Biochemist: The target is a bacterial ABM domain-containing protein, and the site mixes glutamates and arginines with small nonpolar patches. How does an antibody Fv cover those patches without burying unpaired charges?

The target sequence is: MECFIFARFHARRGNESAVARALLEVVAPSREEPGCLSIHAFRSTRDPQLFYIHSRWKDEAAFENHAGLPHTVRFVGRVETLIDHPLEVTRAERIG

The starting design is: VH: EVQLVQSGAEVKKPGASVKVSCKASGYTLTYDDLYWVRQAPGQGLEWIGEIYPDSGETNFNEKFKSRATLTVDTSTSTAYLELSSLRSEDTAVYYCARDGEHGYWGQGTLVTVSS VL: DIQMTQSPSSLSASVGDRVTITCKASQNNGNGYAWFQQKPGKAPKGLIYSFNKPYSGVPSRFSGSGSGTDFTLTISSLQPEDFATYYCQQYKSLPLTFGQGTKVEIK

The two are predicted to dock like this:
């Protein structure tokens, strides 16, 4: 069953560009994983400190494999130094 | 099939520079970051640094930061490590490696620094 | 920097033996650990990532386990082609760091 991930990143003031860059650098290799169906990064149009990733995975196992890969693990370590709120990751199913 | 093919062995004198190439085939260099590791004779593995091909952003082990340069030419799918101010302690096999789900490494490039 | 300490530095074993190699990280680094195999004169080859997930094409006799700062590579039934040096690596924190290696010799 397909797995949908909503991730939310709130950049510490002054780190907005660094967060954006980190997001772009993780989505590119993630998109090439066999289990990745789609992945995109977003910035809020009203709050320049607020960013998101939405991704879609073949199943939960594909997402769990992704979460352990070097590009993902290093991305998480990098953004955790740049954000001022805990990283929020929500797994979801499609209802519409 | 993914391959990382490195340039041939080099012999250098102290104070010179060396530039090692790493050509990728079977994938686009813009997918994963690429890192470099060296191994002196009879010793373990030492990380030199990494480059993100899309942005050109680099990170270095502080030991090498003043002497190492990493670049990527995406039109030829080739990454480069340049190490300057060579010393005899820089004698090693230099590897490029891909950071992804397959753990691919180049075959290695022996750089010998001797007077 | 996170130090990775392997033990033993070398071992000898017979074909068919169960072999374990351990690695300790100086700090908890989550699941960001890998194991590599290097045969004489060859580049290292990935065996395990995320402490217990095999890289593609890795024989099932290779497995990883661990928690916290202590991690183990197990070869369930040693084969002649497993003569090599094994390295652990952490890959969450920069600089990336490797253990000093464990040389496995086949009797």
């Amino acid at each position: 069953m397909e797995c949908f991930i909503f991730a939310r990143f709130h950049a510490r003031r002054g780190n907005e560009s660094a967060v954006a860059r980190a997001l772009l650098e993780v989505v590119a290799p993630s998109r090439e994983e066999p289990g990745c169906l789609s992945i995109h990064a977003f910035r809020s149009t009203r709050d320049p400190q607020l960013f998101y990733i939405h991704s879609r995975w073949k199943d939960e196992a594909a997402f769990e494999n992704h979460a352990g890969l070097p590009h993902t693990v290093r991305f998480v370590g990098r953004v955790e130094t740049l954000i001022d709120h805990p990283l929020e990751v929500t797994r979801a199913e499609r209802i519409g | 099939e993914v391959q990382l093919v490195q340039s041939g062995a080099e012999v250098k004198k102290p104070g010179a520079s060396v530039k090692v190439s790493c050509k990728a085939s079977g994938y686009t260099l813009t997918y994963d970051d690429l890192y470099w590791v060296r191994q002196a004779p009879g010793q373990g593995l030492e990380w030199i640094g990494e480059i993100y091909p899309d942005s050109g952003e680099t990170n270095f082990n502080e030991k090498f930061k003043s002497r190492a340069t990493l670049t990527v030419d995406t039109s030829t799918s080739t990454a480069y490590l340049e190490l300057s101010s060579l010393r005899s302690e820089d004698t090693a096999v230099y590897y490029c490696a891909r950071d992804g789900e397959h753990g691919y490494w180049g075959q290695g490039t022996l750089v010998t620094v001797s007077s | 920097d996170i130090q990775m300490t392997q033990s033993p530095s070398s071992l000898s074993a017979s074909v068919g033996d169960r072999v374990t190699i351990t690695c300790k990280a100086s700090q908890n680094n989550g699941n960001g650990y890998a194991w590599f195999q290097q045969k004489p004169g060859k580049a290292p080859k990935g065996l395990i990532y995320s402490f217990n997930k095999p890289y593609s094409g890795v024989p099932s006799r290779f497995s990883g386990s661990g928690s916290g700062t202590d991690f183990t590579l197990t070869i369930s039934s040693l084969q002649p082609e497993d003569f090599a040096t094994y390295y652990c690596q952490q890959y969450k924190s920069l600089p990336l760091t490797f253990g000093q290696g464990t040389k496995v010799e086949i009797k």

Structural biologist: Every structure and binding effect here comes from prediction, not experiment. H: and L: mark the binder's heavy and light chains, each numbered sequentially, and unprefixed residues are the target's. The starting design is our baseline, and each candidate is built on and compared with the best so far.

Biochemist: What does H:D32E/H:S55E/L:Y91H do to predicted binding?

Structural biologist: Decline. No reliable pose emerges. H:Ser55 in CDR-H2 loses its hydrogen bond to Glu25, where a glutamate might be repelled, and CDR-L3 loses L:Tyr91, which bonds to the Gly68 backbone. H:Asp32 in CDR-H1 has little contact to lose. The three effects cannot be separated.

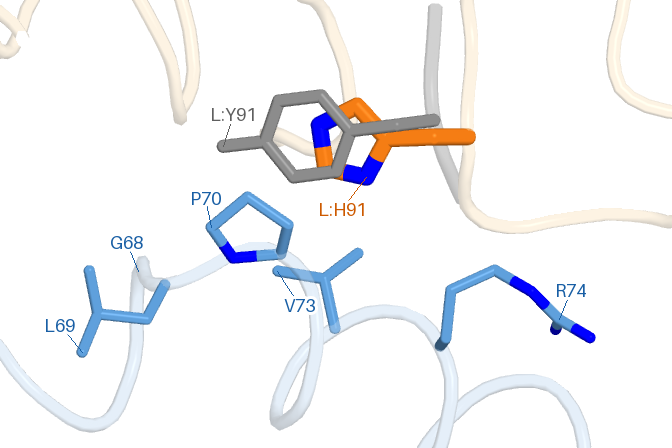
L:Y91H near Gly68, Pro70 and Val73, with the old side chain gray, the new one orange and target residues blue. The close-ups each come from a single predicted structure, whose polar contacts are dashed; a bond that most other predictions lack is treated as absent in the text.

Biochemist: What does H:Y31T/H:G100N do to affinity?

Structural biologist: It sharply reduces predicted affinity, leaving no convincing pose. In the baseline, H:Tyr31 rests against Glu32, and H:Gly100 in CDR-H3 grazes Leu69 and Pro70. The loop may need glycine's small size or flexibility, though losing the ring could also matter.

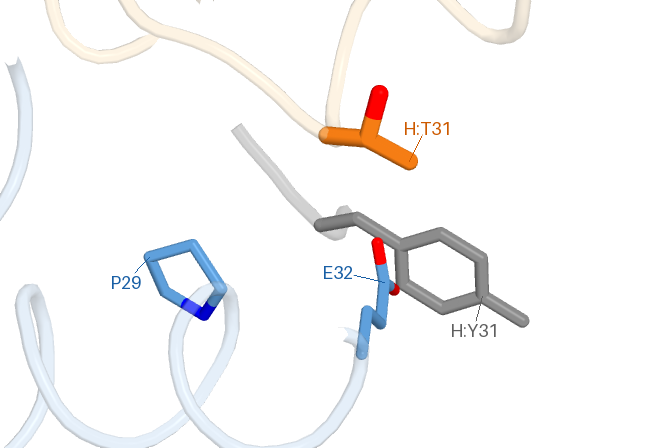
H:Y31T beside Pro29 and Glu32.

Biochemist: After H:D99Y/H:E101S/L:G30N, how well does it bind?

Structural biologist: Better, by prediction, so this becomes the baseline. Position H:99 trades a salt bridge with Arg74 for a ring lying against Pro70, His71 and Arg74. H:Ser101 keeps Leu69 but loses Pro34, while L:Asn30 makes no lasting contact. Elsewhere, H:Arg98 pairs with Glu32, and the H:Glu57 bridge to Arg21 disappears. Removing two acids from CDR-H3 may suit the nearby Glu32 and Glu33.

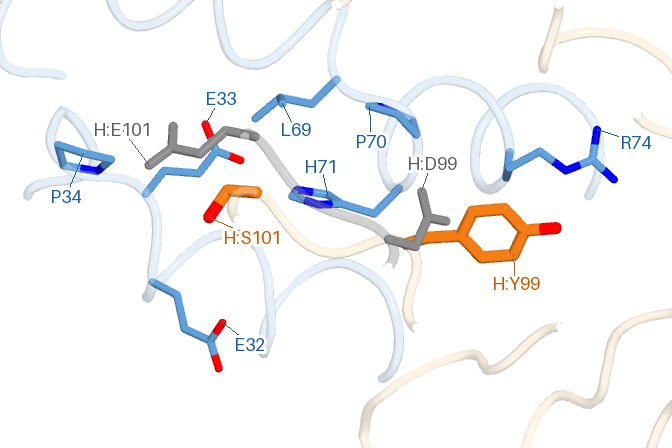
H:D99Y/H:E101S among Pro34, Leu69, Pro70, His71 and Arg74.

Biochemist: Would H:S55T be worth keeping?

Structural biologist: Not especially; predicted binding barely changes. Serine only skims Arg21, Glu25 and Arg78. Threonine, with its extra methyl, settles against Arg21 to no evident benefit, so serine stays.

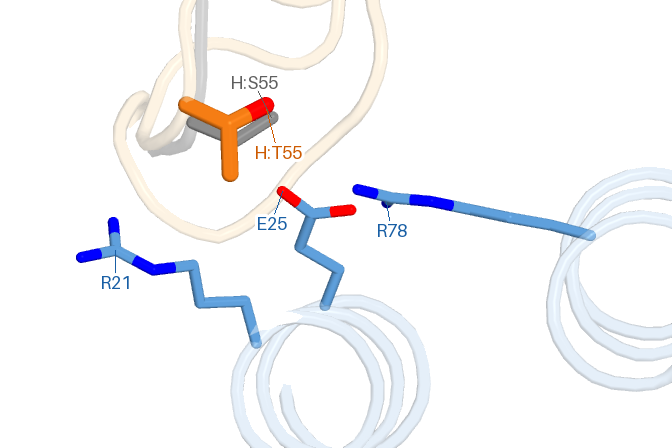
H:S55T near Arg21, Glu25 and Arg78.

Biochemist: Does H:G100L/L:Y91F leave affinity intact?

Structural biologist: No, predicted affinity drops steeply, and no dependable pose remains. Phenylalanine lacks the hydroxyl that probably links L:Tyr91 to Gly68, and leucine may crowd the loop beside His71. Both positions have featured in earlier setbacks, but neither mutation is isolated.

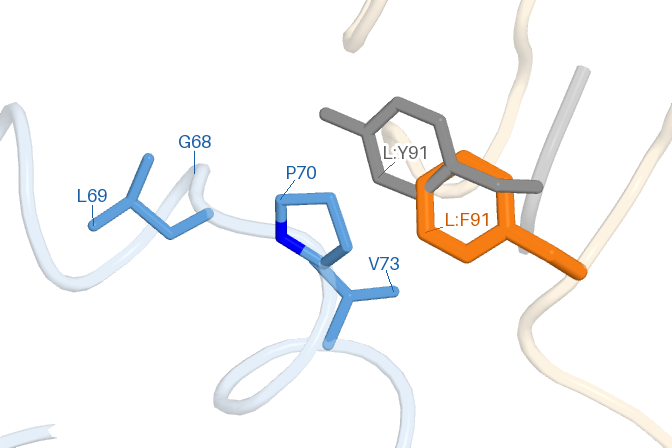
L:Y91F beside Gly68, Leu69, Pro70 and Val73.

Biochemist: Does binding get worse or better with H:Y52W/H:S101P?

Structural biologist: Much better in the prediction, making this the baseline. H:Trp52 in CDR-H2 meets Glu25 and Arg78, as tyrosine does. Where serine touches Leu69, H:Pro101 instead nestles among Pro29, Glu32, Glu33 and His71. Its compact ring may both fill that space and stiffen CDR-H3.

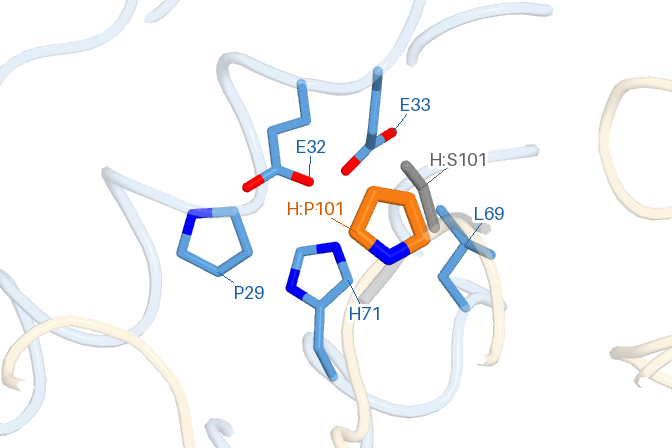
H:S101P among Pro29, Glu32, Glu33, Leu69 and His71.

Biochemist: What is the short verdict on H:Y99Q/L:L96Y?

Structural biologist: A large predicted decline. Glutamine keeps His71 but gives up Pro70 and Arg74. L:Tyr96 in CDR-L3 hydrogen-bonds to Arg74, which leucine hardly reaches. That bond apparently cannot offset the lost aromatic packing, or the added bulk is itself unwelcome.

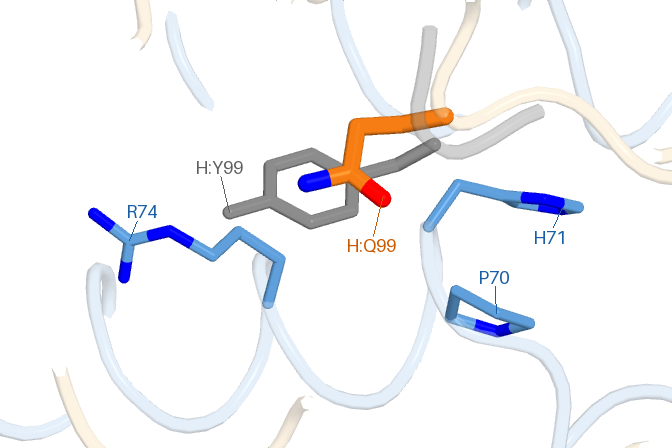
H:Y99Q beside Pro70, His71 and Arg74.

Biochemist: How does H:D32R/H:P101V affect affinity?

Structural biologist: It lowers predicted affinity. H:Arg32 goes beyond aspartate's glancing contact, lying against Ala28 and Pro29 and forming a salt bridge with Glu32. Valine, however, loses proline's contacts with Pro29 and His71, which may outweigh the new charge pair.

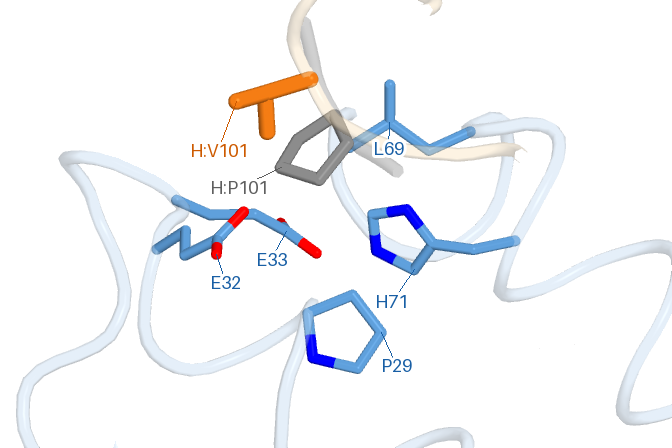
H:P101V among Pro29, Glu32, Glu33, Leu69 and His71.

Biochemist: How well does it bind after L:S50P?

Structural biologist: Far less well, the model predicts. Both residues touch Gly68, so the contacts do not explain it. Proline may distort CDR-L2 by restricting its backbone.

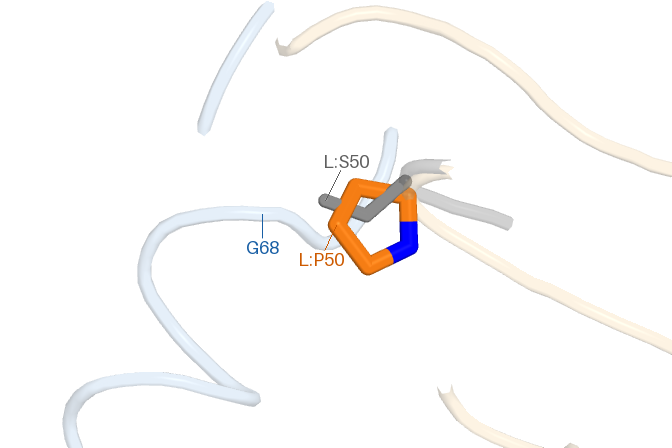
L:S50P beside Gly68.

Biochemist: Is H:D32Y/H:R98E/H:Y99W worth adopting?

Structural biologist: No, predicted binding falls sharply. H:Tyr32 gains packing on Pro29, and H:Trp99 keeps tyrosine's three partners. The charge reversal at H:98 removes the salt bridge with Glu32 and probably adds repulsion, making it the leading suspect.

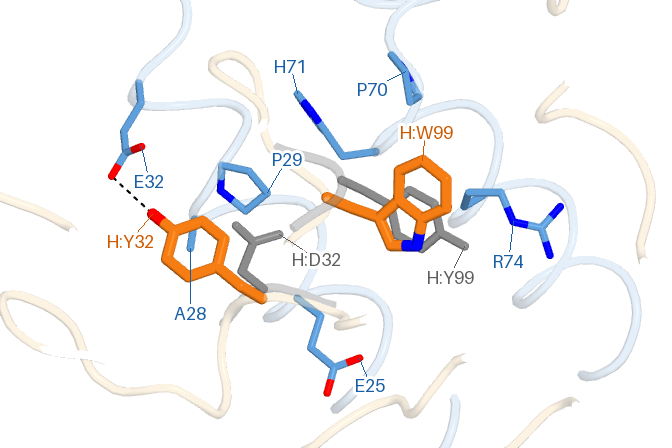
H:Y99W/H:D32Y with Pro29, Glu32, Pro70, His71 and Arg74.

Biochemist: Is affinity preserved with H:T30K/L:Y49M/L:L94N?

Structural biologist: No, it is predicted to drop greatly, and the binder docks differently. Framework residue L:Tyr49 covers Gly68, Leu69 and Pro70, whereas methionine ends up at Glu80. Position L:94 moves from Arg74 to Arg12 and Arg13, and H:30 loses its faint contact with Glu25. The tyrosine and leucine may help anchor the baseline pose.

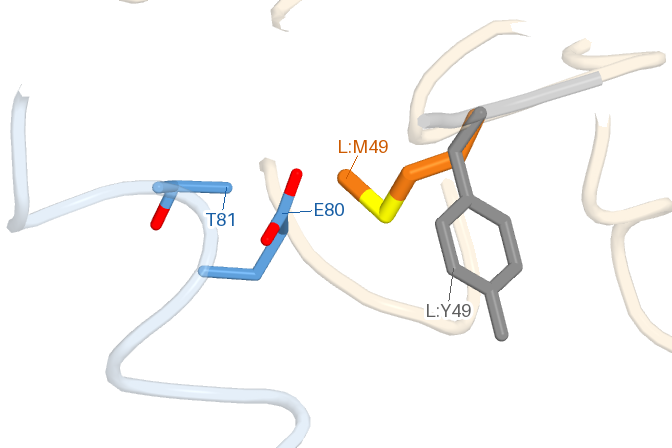
L:Y49M near Glu80 and Thr81, with the old binder superimposed.

Biochemist: Is L:L94I better or worse?

Structural biologist: Most likely neither, by prediction. Both isomers lie against Arg74, so greasy bulk seems to matter more than branching. Leucine stays.

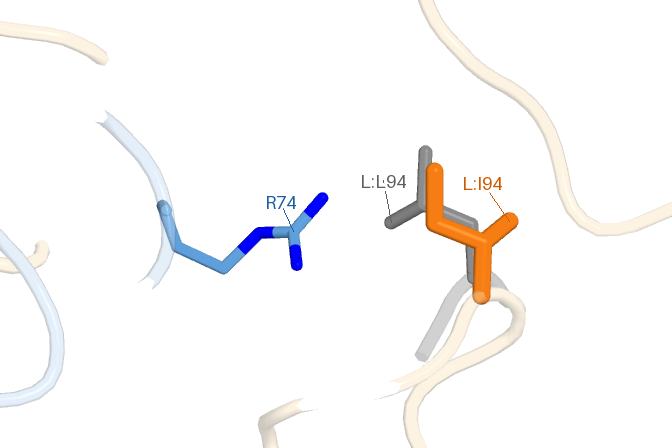
L:L94I beside Arg74.

Biochemist: What change is predicted for H:W52F?

Structural biologist: Negligible. Phenylalanine still meets Glu25 and Arg78, so one ring seems enough. That also points to proline as the likelier source of the H:Y52W/H:S101P gain. The baseline keeps tryptophan.

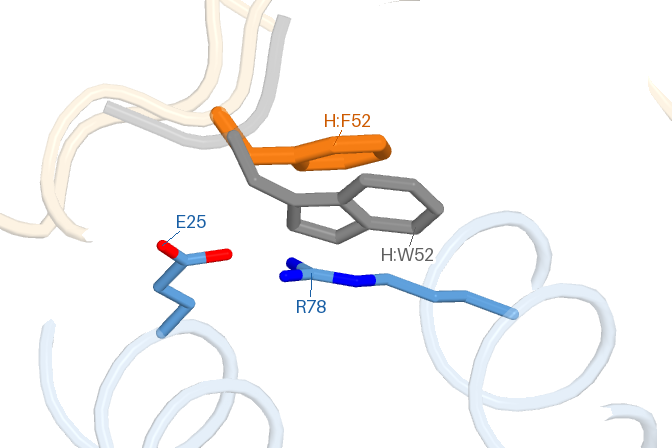
H:W52F beside Glu25 and Arg78.

Biochemist: What does H:D32F do to affinity?

Structural biologist: It raises predicted affinity and becomes the baseline. Aspartate scarcely meets Pro29, while phenylalanine spreads over Ala28, Pro29 and Glu32. Covering that patch while removing an acid near Glu32 plausibly helps. H:His102 also gains a hydrogen bond to the Glu32 backbone, though H:Tyr99 loses Pro70. The earlier tyrosine here came with two other mutations, so it does not rule out a ring.

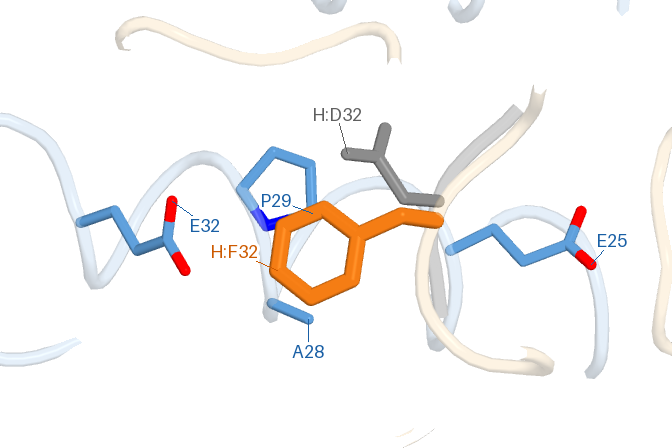
H:D32F near Ala28, Pro29 and Glu32.

Biochemist: After H:S55T/H:P101S, how well does it bind?

Structural biologist: Less well, according to the prediction. Position H:55 touches Arg21 either way, but H:Ser101 keeps only Glu33, and H:His102 lets go of Glu32. Since threonine alone is neutral on an earlier baseline, losing proline is the likely cause.

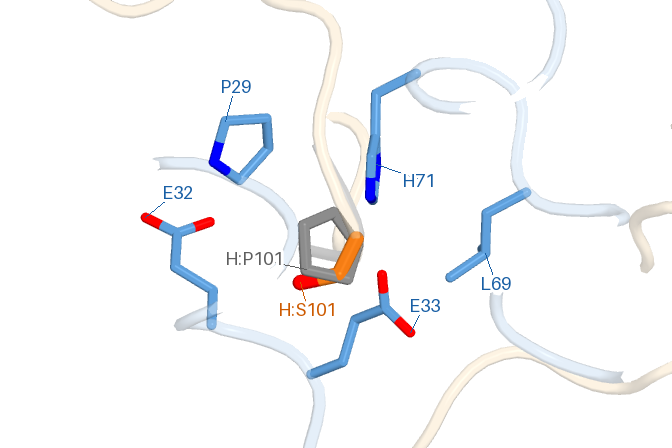
H:P101S among Pro29, Glu32, Glu33, Leu69 and His71.

Biochemist: Would H:Y31N be worth keeping?

Structural biologist: Not particularly; predicted binding is about level. Both side chains touch Ala28, so the ring seems dispensable in this setting. The baseline is unchanged.

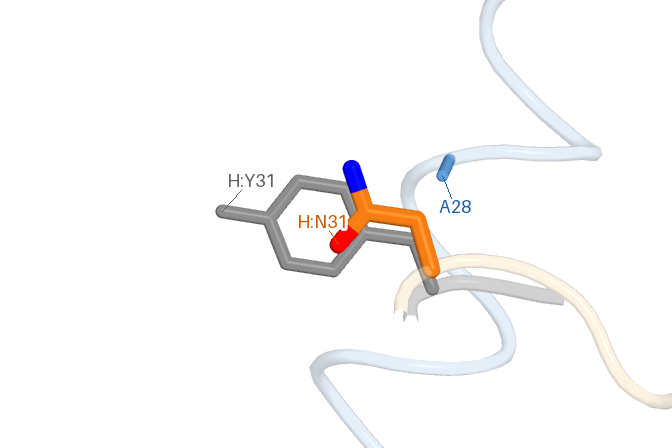
H:Y31N beside Ala28.

Biochemist: Which design comes out best overall?

Structural biologist: The one carrying H:D32F/H:Y52W/H:D99Y/H:S101P/L:G30N, where H:101 is glutamate in the starting design. Its modelled interface is confident, and it is predicted to bind far better than the start.

Its sequence is: VH: EVQLVQSGAEVKKPGASVKVSCKASGYTLTYFDLYWVRQAPGQGLEWIGEIWPDSGETNFNEKFKSRATLTVDTSTSTAYLELSSLRSEDTAVYYCARYGPHGYWGQGTLVTVSS VL: DIQMTQSPSSLSASVGDRVTITCKASQNNNNGYAWFQQKPGKAPKGLIYSFNKPYSGVPSRFSGSGSGTDFTLTISSLQPEDFATYYCQQYKSLPLTFGQGTKVEIK

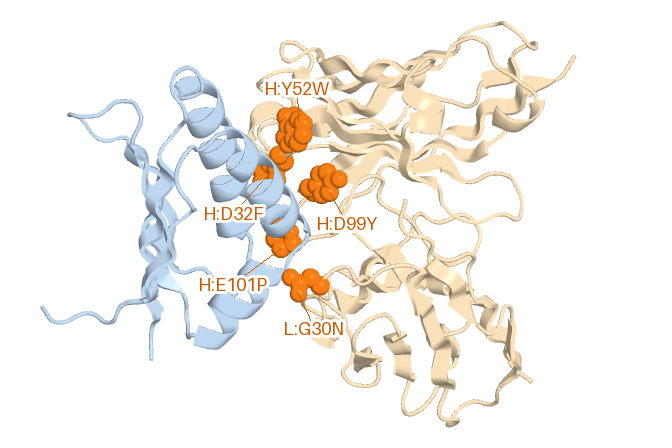
The final complex, with the target pale blue, the binder pale orange and side chains that differ from the start as orange spheres.

Biochemist: So what does this target want from a binder?

Structural biologist: The predictions favor rings against its helices: phenylalanine at H:32 over Ala28 and Pro29, proline at H:101 between Pro29 and His71, tyrosine at H:99 against Arg74, and tryptophan or phenylalanine at H:52. On the light chain, they favor keeping L:Tyr49 and L:Tyr91 around Gly68, and leucine or isoleucine at L:94. Charge pairs complete the interface: H:Arg98 with Glu32, H:Glu50 with Arg74, and H:Glu57 with Arg78.

They disfavor proline at L:50. On the weaker evidence of combined mutations, they also argue against an acid at H:98, a side chain at H:100, and giving up ring packing for a new hydrogen bond or salt bridge.